User: My target is a MerR family transcriptional regulator from Pseudomonadota. Where does this nanobody sit on it?

Target: MSEYTALIHGVVVEENVDLNLIELCRASHAPVEQIHVWVVEGVLEPEGQTPTEWRFRGPSLRRARLAVRLTRDLDVNAAGVALALDLMDEIAGLRAKLQHLAVHEIDA

Starting nanobody: QVQLQESGGGLVQAGGSLRLSCTTSGRTSRIFTLDWFRQAPGEEREFVGAIFLFLDSTDYADSVKGRFTISRDNAKNTFYLQMNSLKTEDTAVYYCAALVKDPDNEYAVDQYWGQGTQVTVSS

Computed backbone of the complex, before any changes:
């Protein structure tokens, strides 16, 4: 089994990835120019100073896949994608707080 | 495919200048970014600067800002690293690297490296 194949099989969870740019483009089905624009717009926040060094960690694959769907299916531009993902993050955060409150209250 | 070849390295005194070239060949119209890196003996490879062809912009490591400049000559398929006010700390093997878009798969990118050129800055 190649290192590439083993890496793909070993990375099943989209929330805890560690991908370089080449791997992210392939896994998300996004062109490299689009990924670069999303980095500039703050949709994605890789470590590294240049595309050659970029490491996309954490939720980056999930965010890239959502960005692809927003762009392709809804024709949302990169600034709109950044806004949409920020709002989705805020909603998820608020829902997590509500879930935490429900767990600590009498809710059977 | 893209081939990269660095040239222009050599010995220079501190405070001097040197211009490195990265000559590209093959499918050079698909180059997305061209980077310069350097590596001193016993150290990890260090980012020096990059030119981003899609966004038409450059970026540099803090250690070289104001002293190094990246430019290109499309007619010669060559990128340049102009190094001014050189310091002994700039002594290293300098590499160019490119990310190149696959012509048949819009989601594929390949990375290519040159073989490196030695720059030695003497005091």
């Amino acid at each position: 089994m190649s290192e590439y194949t083993a890496l793909i099989h070993g990375v099943v969870v989209e929330e805890n990835v560690d991908l370089n740019l080449i791997e992210l483009c392939r896994a998300s089905h996004a062109p490299v120019e689009q990924i670069h624009v999303w980095v500039v717009e703050g949709v994605l926040e890789p470590e590294g100073q240049t595309p050659t060094e970029w490491r996309f960690r954490g939720p980056s694959l999930r965010r890239a896949r959502l960005a692809v769907r927003l762009t392709r299916d809804l024709d949302v531009n990169a600034a709109g994608v950044a806004l949409a993902l920020d709002l989705m993050d805020e909603i998820a955060g608020l829902r997590a707080k509500l879930q935490h409150l429900a767990v600590h209250e009498i809710d059977a | 495919q893209v081939q990269l070849q660095e040239s222009g390295g050599g010995l220079v005194q501190a405070g001097g200048s040197l211009r490195l070239s990265c000559t590209t060949s093959g499918r050079t119209s698909r180059i997305f970014t061209l980077d310069w890196f350097r590596q001193a003996p016993g150290e990890e490879r260090e980012f020096v600067g990059a030119i981003f062809l899609f966004l038409d912009s450059t970026d540099y490591a803090d250690s070289v800002k104001g002293r190094f400049t990246i430019s290109r000559d499309n007619a010669k398929n060559t990128f340049y690293l102009q190094m001014n006010s050189l310091k002994t700390e700039d002594t290293a093997v300098y590499y160019c690297a490119a990310l190149v878009k696959d012509p048949d798969n819009e989601y594929a990118v390949d990375q290519y490296w040159g073989q490196g050129t030695q720059v030695t800055v003497s005091s």

Model: The modelled site includes the target's helical stretches around Ile22 and from Val32 to Val37, the loop between them, and the segment from Gln49 to Glu53. Numbering is sequential along each chain, with no antibody scheme. All structures and binding changes here are computed, and none is confirmed by measurement.

User: The binder's Phe54, in CDR2, rests against target Glu33 and Val37. Is F54W predicted to improve binding, or is it a liability?

Model: It improves predicted binding, so this variant becomes the parent sequence. Tryptophan keeps Glu33 but loses Val37, and binder Val109 leaves target Val32. These contacts don't explain the gain.

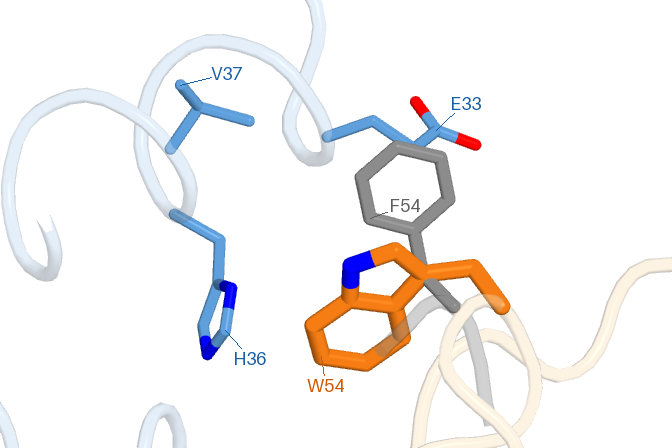
F54W beside target Glu33, His36 and Val37, with the old side chain gray, the new one orange and target residues blue. Dashes in these pictures mark polar contacts in a single prediction; a bond that most other predictions lack is treated as absent in the text.

User: In CDR3, Tyr107 lies along target His29, Ala30 and Pro31, and Val109 meets target Ile22. Do Y107D and V109I weaken predicted binding?

Model: Yes, it is expected to be far weaker, and no reliable pose emerges. Losing the aromatic cover over that loop may be responsible, but neither mutation is isolated.

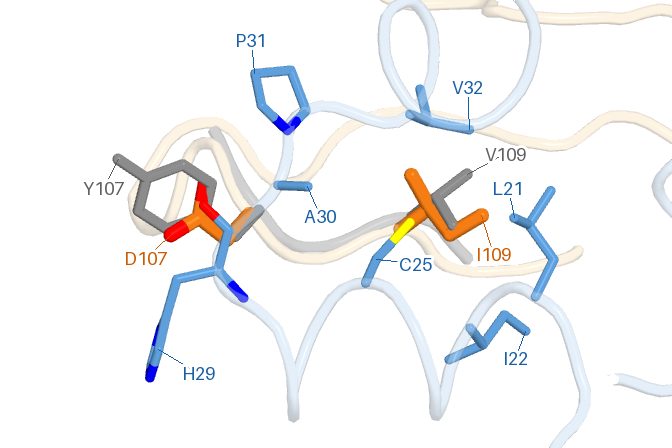
Y107D and V109I with target Ile22, His29, Ala30 and Pro31.

User: Glu106 in CDR3 only grazes target Pro31. Is modelled binding impaired by E106M?

Model: Yes, it is predicted to be impaired. Methionine also just brushes Pro31, while binder Lys101 loses its packing against target Glu33. The glutamate may help arrange CDR3.

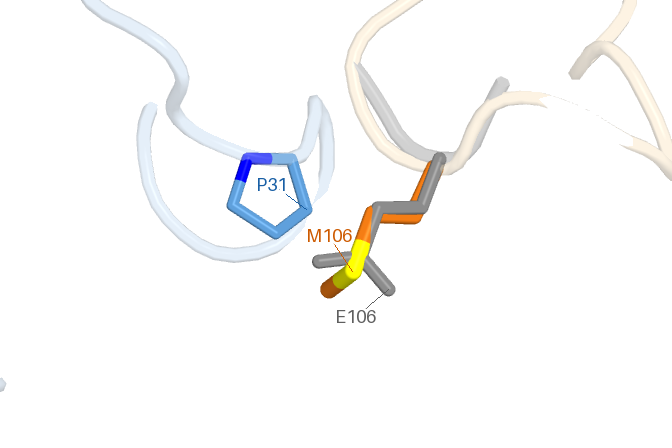
E106M near target Pro31.

User: Asp35 in CDR1 hydrogen-bonds to target Thr50 and Thr52. Does D35N, with Y107N at the tyrosine covering the target's His29 loop, help or hurt?

Model: The pair is a major predicted liability, leaving no dependable pose. Asparagine probably accepts those hydrogen bonds less well and cannot replace an aromatic ring, so either mutation could be responsible.

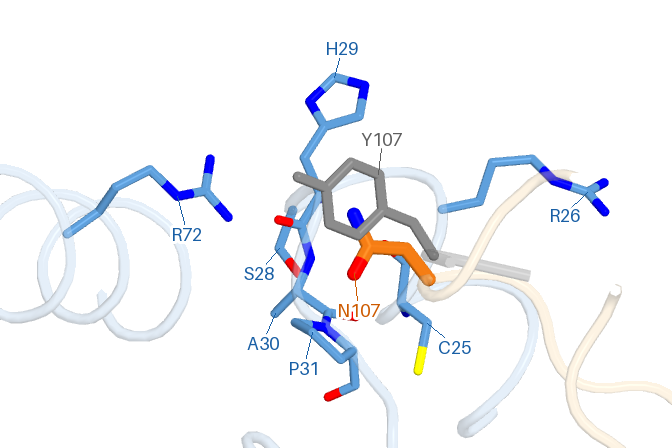
Y107N, laid onto the parent's pose, near target His29, Ala30, Pro31 and Arg72.

User: Leu99 in CDR3 sits against target Pro51. Does L99D make a weaker binder in the predictions?

Model: Yes, a much weaker one is expected, with its placement uncertain. Burying a charge against proline's nonpolar ring is probably costly.

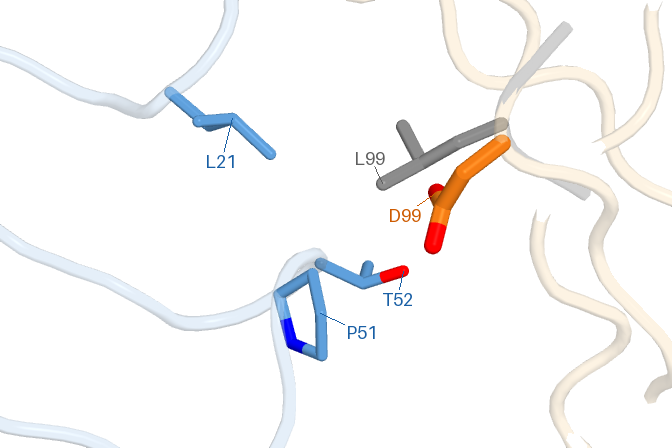
L99D, overlaid on the parent's pose, with target Leu21, Pro51 and Thr52.

User: Ala50 in CDR2 skims target Thr50. Is modelled binding impaired by A50T together with L99Y, at the contact with target Pro51?

Model: Yes, severely, and the prediction settles on no pose. Both side chains grow, so crowding is plausible at either position.

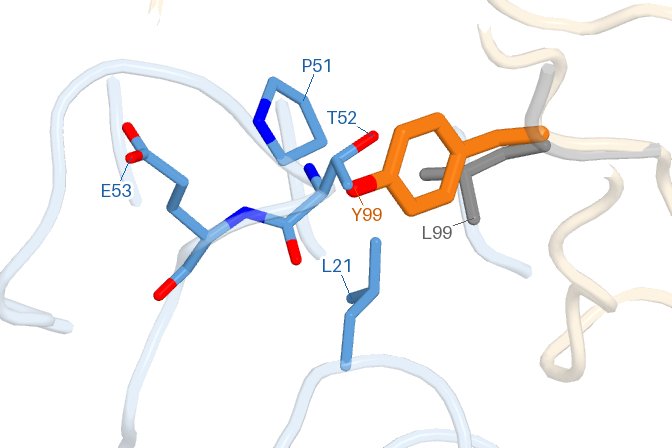
L99Y, placed on the parent's pose, near target Pro51, Thr52 and Glu53.

User: In the parent sequence, Thr33 in CDR1 grazes target Thr52, and Gln111 in CDR3 grazes target Ile22 and Thr52. Are T33S and Q111E an improvement or a liability?

Model: They greatly improve predicted binding, and both enter the parent sequence. Ser33 makes no consistent target contact, Glu111 settles against Thr52, and binder Trp54 gains a hydrogen bond to target His36. The loops may seat better, though neither mutation can take the credit alone.

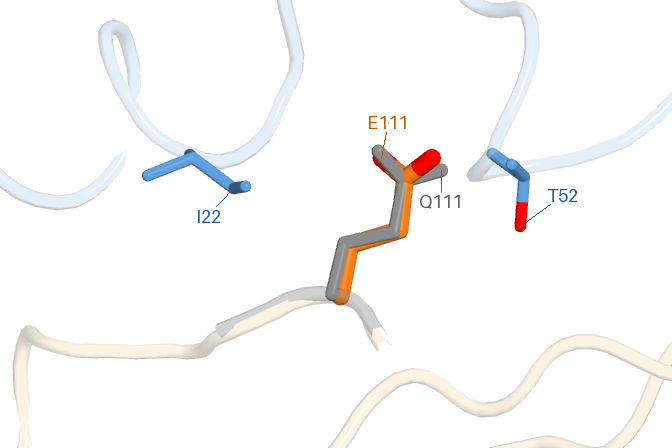
Q111E with target Ile22 and Thr52.

User: Binder Asp35 bonds to target Thr50 and Thr52, and binder Leu99 meets target Pro51. Do D35S and L99D weaken predicted binding?

Model: Yes, it is computed to be far weaker, without a trustworthy pose. L99D is already damaging alone, so this says little about serine.

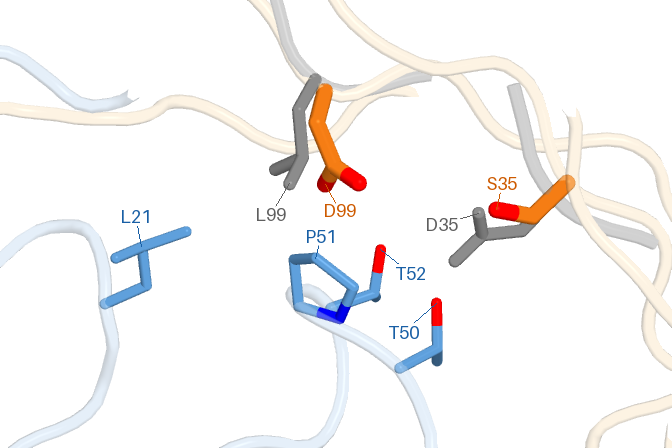
L99D and D35S, laid onto the parent's pose, with target Thr50, Pro51 and Thr52.

User: Phe52 in CDR2 touches target His36 and shares target Pro51 with binder Leu99. Is modelled binding impaired by F52Y with L99F?

Model: Yes, it is predicted to be heavily impaired, with no clear placement. The space around Pro51 may not accommodate an added hydroxyl or a bulkier ring.

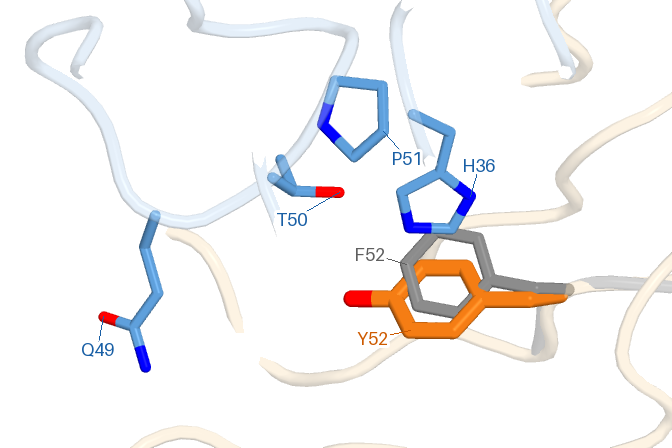
F52Y, overlaid on the parent's pose, near target His36, Thr50 and Pro51.

User: Binder Glu106 brushes target Pro31, and its neighbor Tyr107 covers target His29 to Pro31. Do E106L and Y107M help or hurt?

Model: They are a large predicted liability, and the pose is unresolved. Flexible methionine may substitute poorly for a flat ring, and losing the glutamate may contribute.

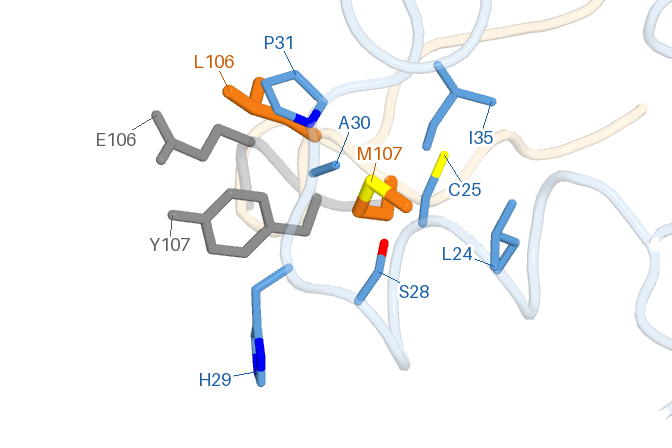
Y107M and E106L, placed on the parent's pose, with target His29, Ala30 and Pro31.

User: Does D35S alone, at the aspartate bonded to target Thr50 and Thr52, weaken predicted binding?

Model: Yes, the expected loss is large, and no reliable pose remains. Serine is shorter and uncharged, so it probably cannot bridge the threonines as the carboxylate does.

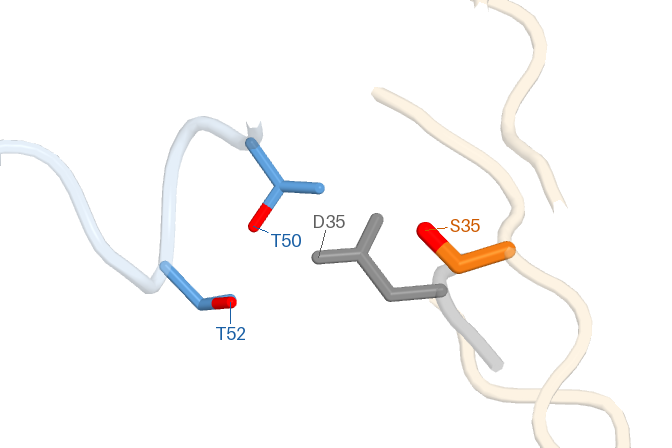
D35S beside target Thr50 and Thr52.

User: Asp59 in CDR2 lightly touches target Gln49, and Ala108 in CDR3 just reaches target Arg26. Is modelled binding impaired by D59S with A108D?

Model: Yes, sharply, and the predicted placement is uncertain. An aspartate near arginine might look attractive, but these faint contacts neither explain the loss nor show which mutation causes it.

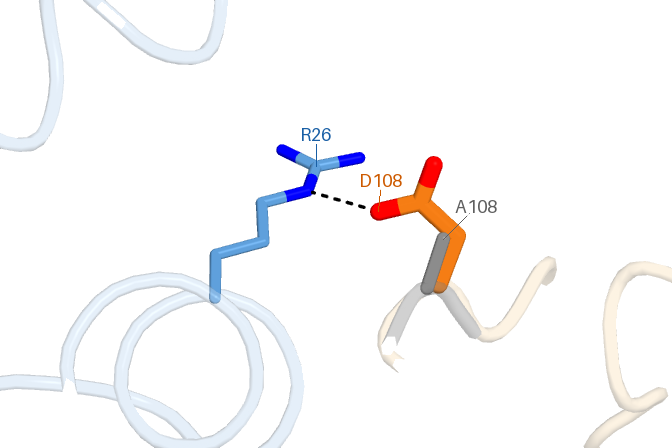
A108D near target Arg26.

User: Binder Phe52 rests on target His36 and Pro51, while binder Ala108 skims target Arg26. Are F52V and A108V an improvement or a liability?

Model: They improve predicted binding and join the parent sequence. Val52 keeps only Pro51, and Val108 still just skims Arg26. Binder Leu55 now meets His36, and binder Asp59 hydrogen-bonds to target Gln49, while binder Phe37 and Glu111 lose their packing against target Thr50 and Thr52, respectively. A smaller residue at 52 may let CDR2 settle closer, but the mutations aren't separated.

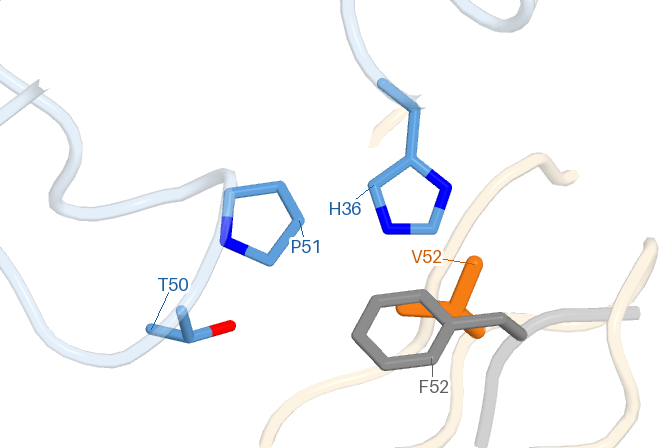
F52V with target His36, Thr50 and Pro51.

User: Binder Trp54 now lies against target Glu33, His36 and Val37, hydrogen-bonding to His36. Does W54F weaken predicted binding?

Model: No, computed binding is about unchanged, and the parent sequence keeps tryptophan. Phenylalanine touches the same residues without the hydrogen bond, while binder Leu55 loses His36 and binder Asp59 loses its bond to target Gln49. Tryptophan's earlier advantage seems to depend on the surrounding sequence.

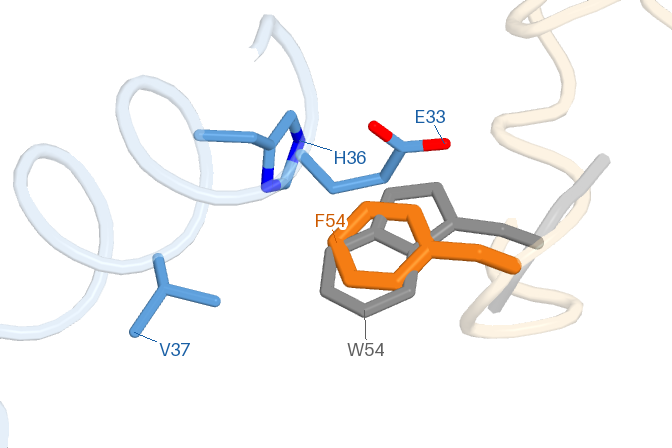
W54F beside target Glu33, His36 and Val37.

User: In CDR2, Leu55 touches target His36 and Asp59 bonds to target Gln49. Is modelled binding impaired by L55W with D59N?

Model: Yes, the predicted impairment is large. Trp55 keeps His36, but Asn59 trades Gln49 for contact with target Thr50. Binder Phe32 leaves target Glu33, His36 and Pro51 for Leu21, while binder Asp35 and Ala50 gain packing on target Thr52 and Thr50, respectively. This suggests an interface shifted into a poorer fit.

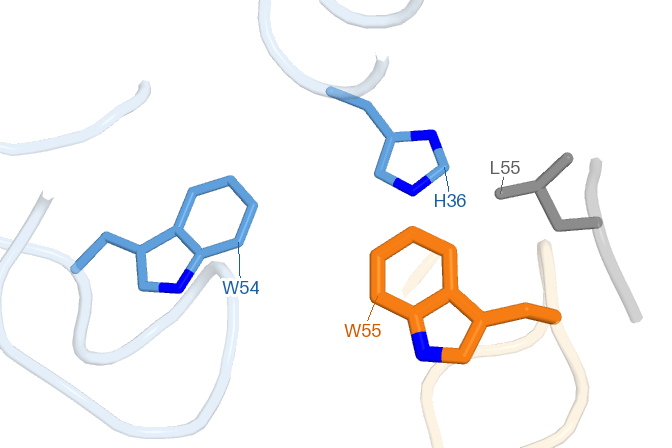
L55W with the target's His36 and the target's own Trp54.

User: Binder Asp35 holds target Thr50 and Thr52, and binder Leu55 meets target His36. Do D35G and L55I help or hurt?

Model: They are a severe predicted liability, with no dependable pose. Losing the carboxylate could suffice, as D35S suggests, so isoleucine's effect is unknown.

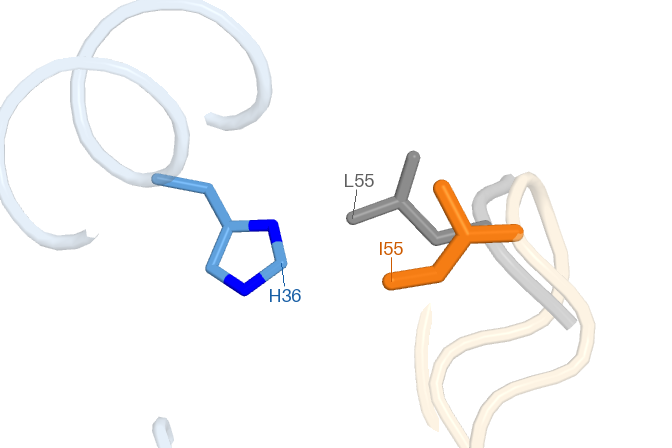
L55I, laid onto the parent's pose, near target His36.

User: Binder Glu106 makes only glancing contact with target Pro31. Does E106A weaken predicted binding?

Model: Yes, it is expected to be far weaker, and the pose becomes uncertain. That slight contact doesn't explain it. As with E106M, a role in loop shape or charge balance is possible.

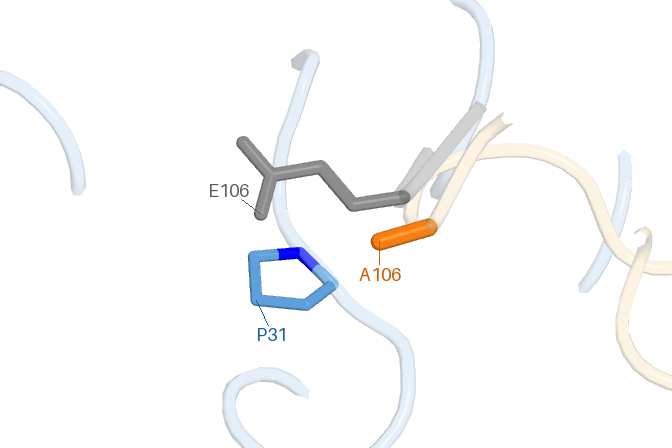
E106A near target Pro31.

User: Which variant ranks highest overall?

Model: The one carrying T33S, F52V, F54W, A108V and Q111E. It is predicted to bind far better than the start, with a confidently modelled interface.

Its sequence: QVQLQESGGGLVQAGGSLRLSCTTSGRTSRIFSLDWFRQAPGEEREFVGAIVLWLDSTDYADSVKGRFTISRDNAKNTFYLQMNSLKTEDTAVYYCAALVKDPDNEYVVDEYWGQGTQVTVSS

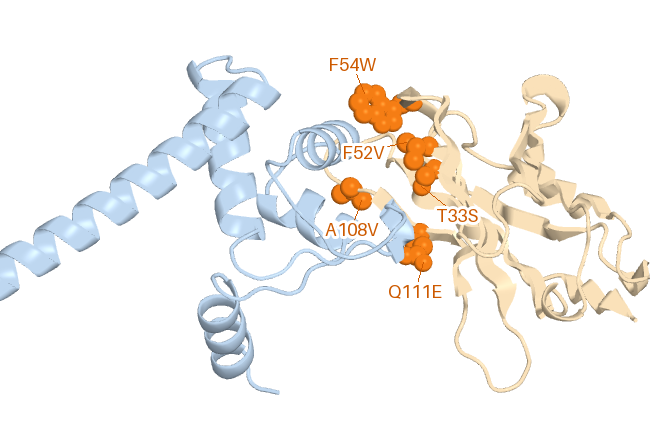
The whole complex, with the target pale blue, the binder pale orange and side chains that differ from the start as orange spheres.

User: What does this target want from a binder?

Model: The predictions favor a carboxylate at binder position 35 for target Thr50 and Thr52, and leucine at 99 against target Pro51. Paired mutations also point toward compact valine at 52 beside that proline, Ser33 together with Glu111, and tyrosine at 107, which covers target His29 to Pro31 and bonds to target Arg72 in the best variant. Binder position 54 suits an aromatic ring against target Glu33, His36 and Val37, with tryptophan matching or beating phenylalanine.

Binder Leu55 and Asp59 support the modelled interface at target His36 and Gln49. Binder Phe32, Phe37, Phe47 and Val109 add packing, and Lys101 forms a salt bridge with target Glu33, though no variant isolates any of these.

The predictions disfavor charge at binder position 99, removing Asp35, and replacing Glu106 despite its slight contact. On paired evidence only, they also disfavor losing Tyr107 or Asp59 and adding bulk around target Pro51.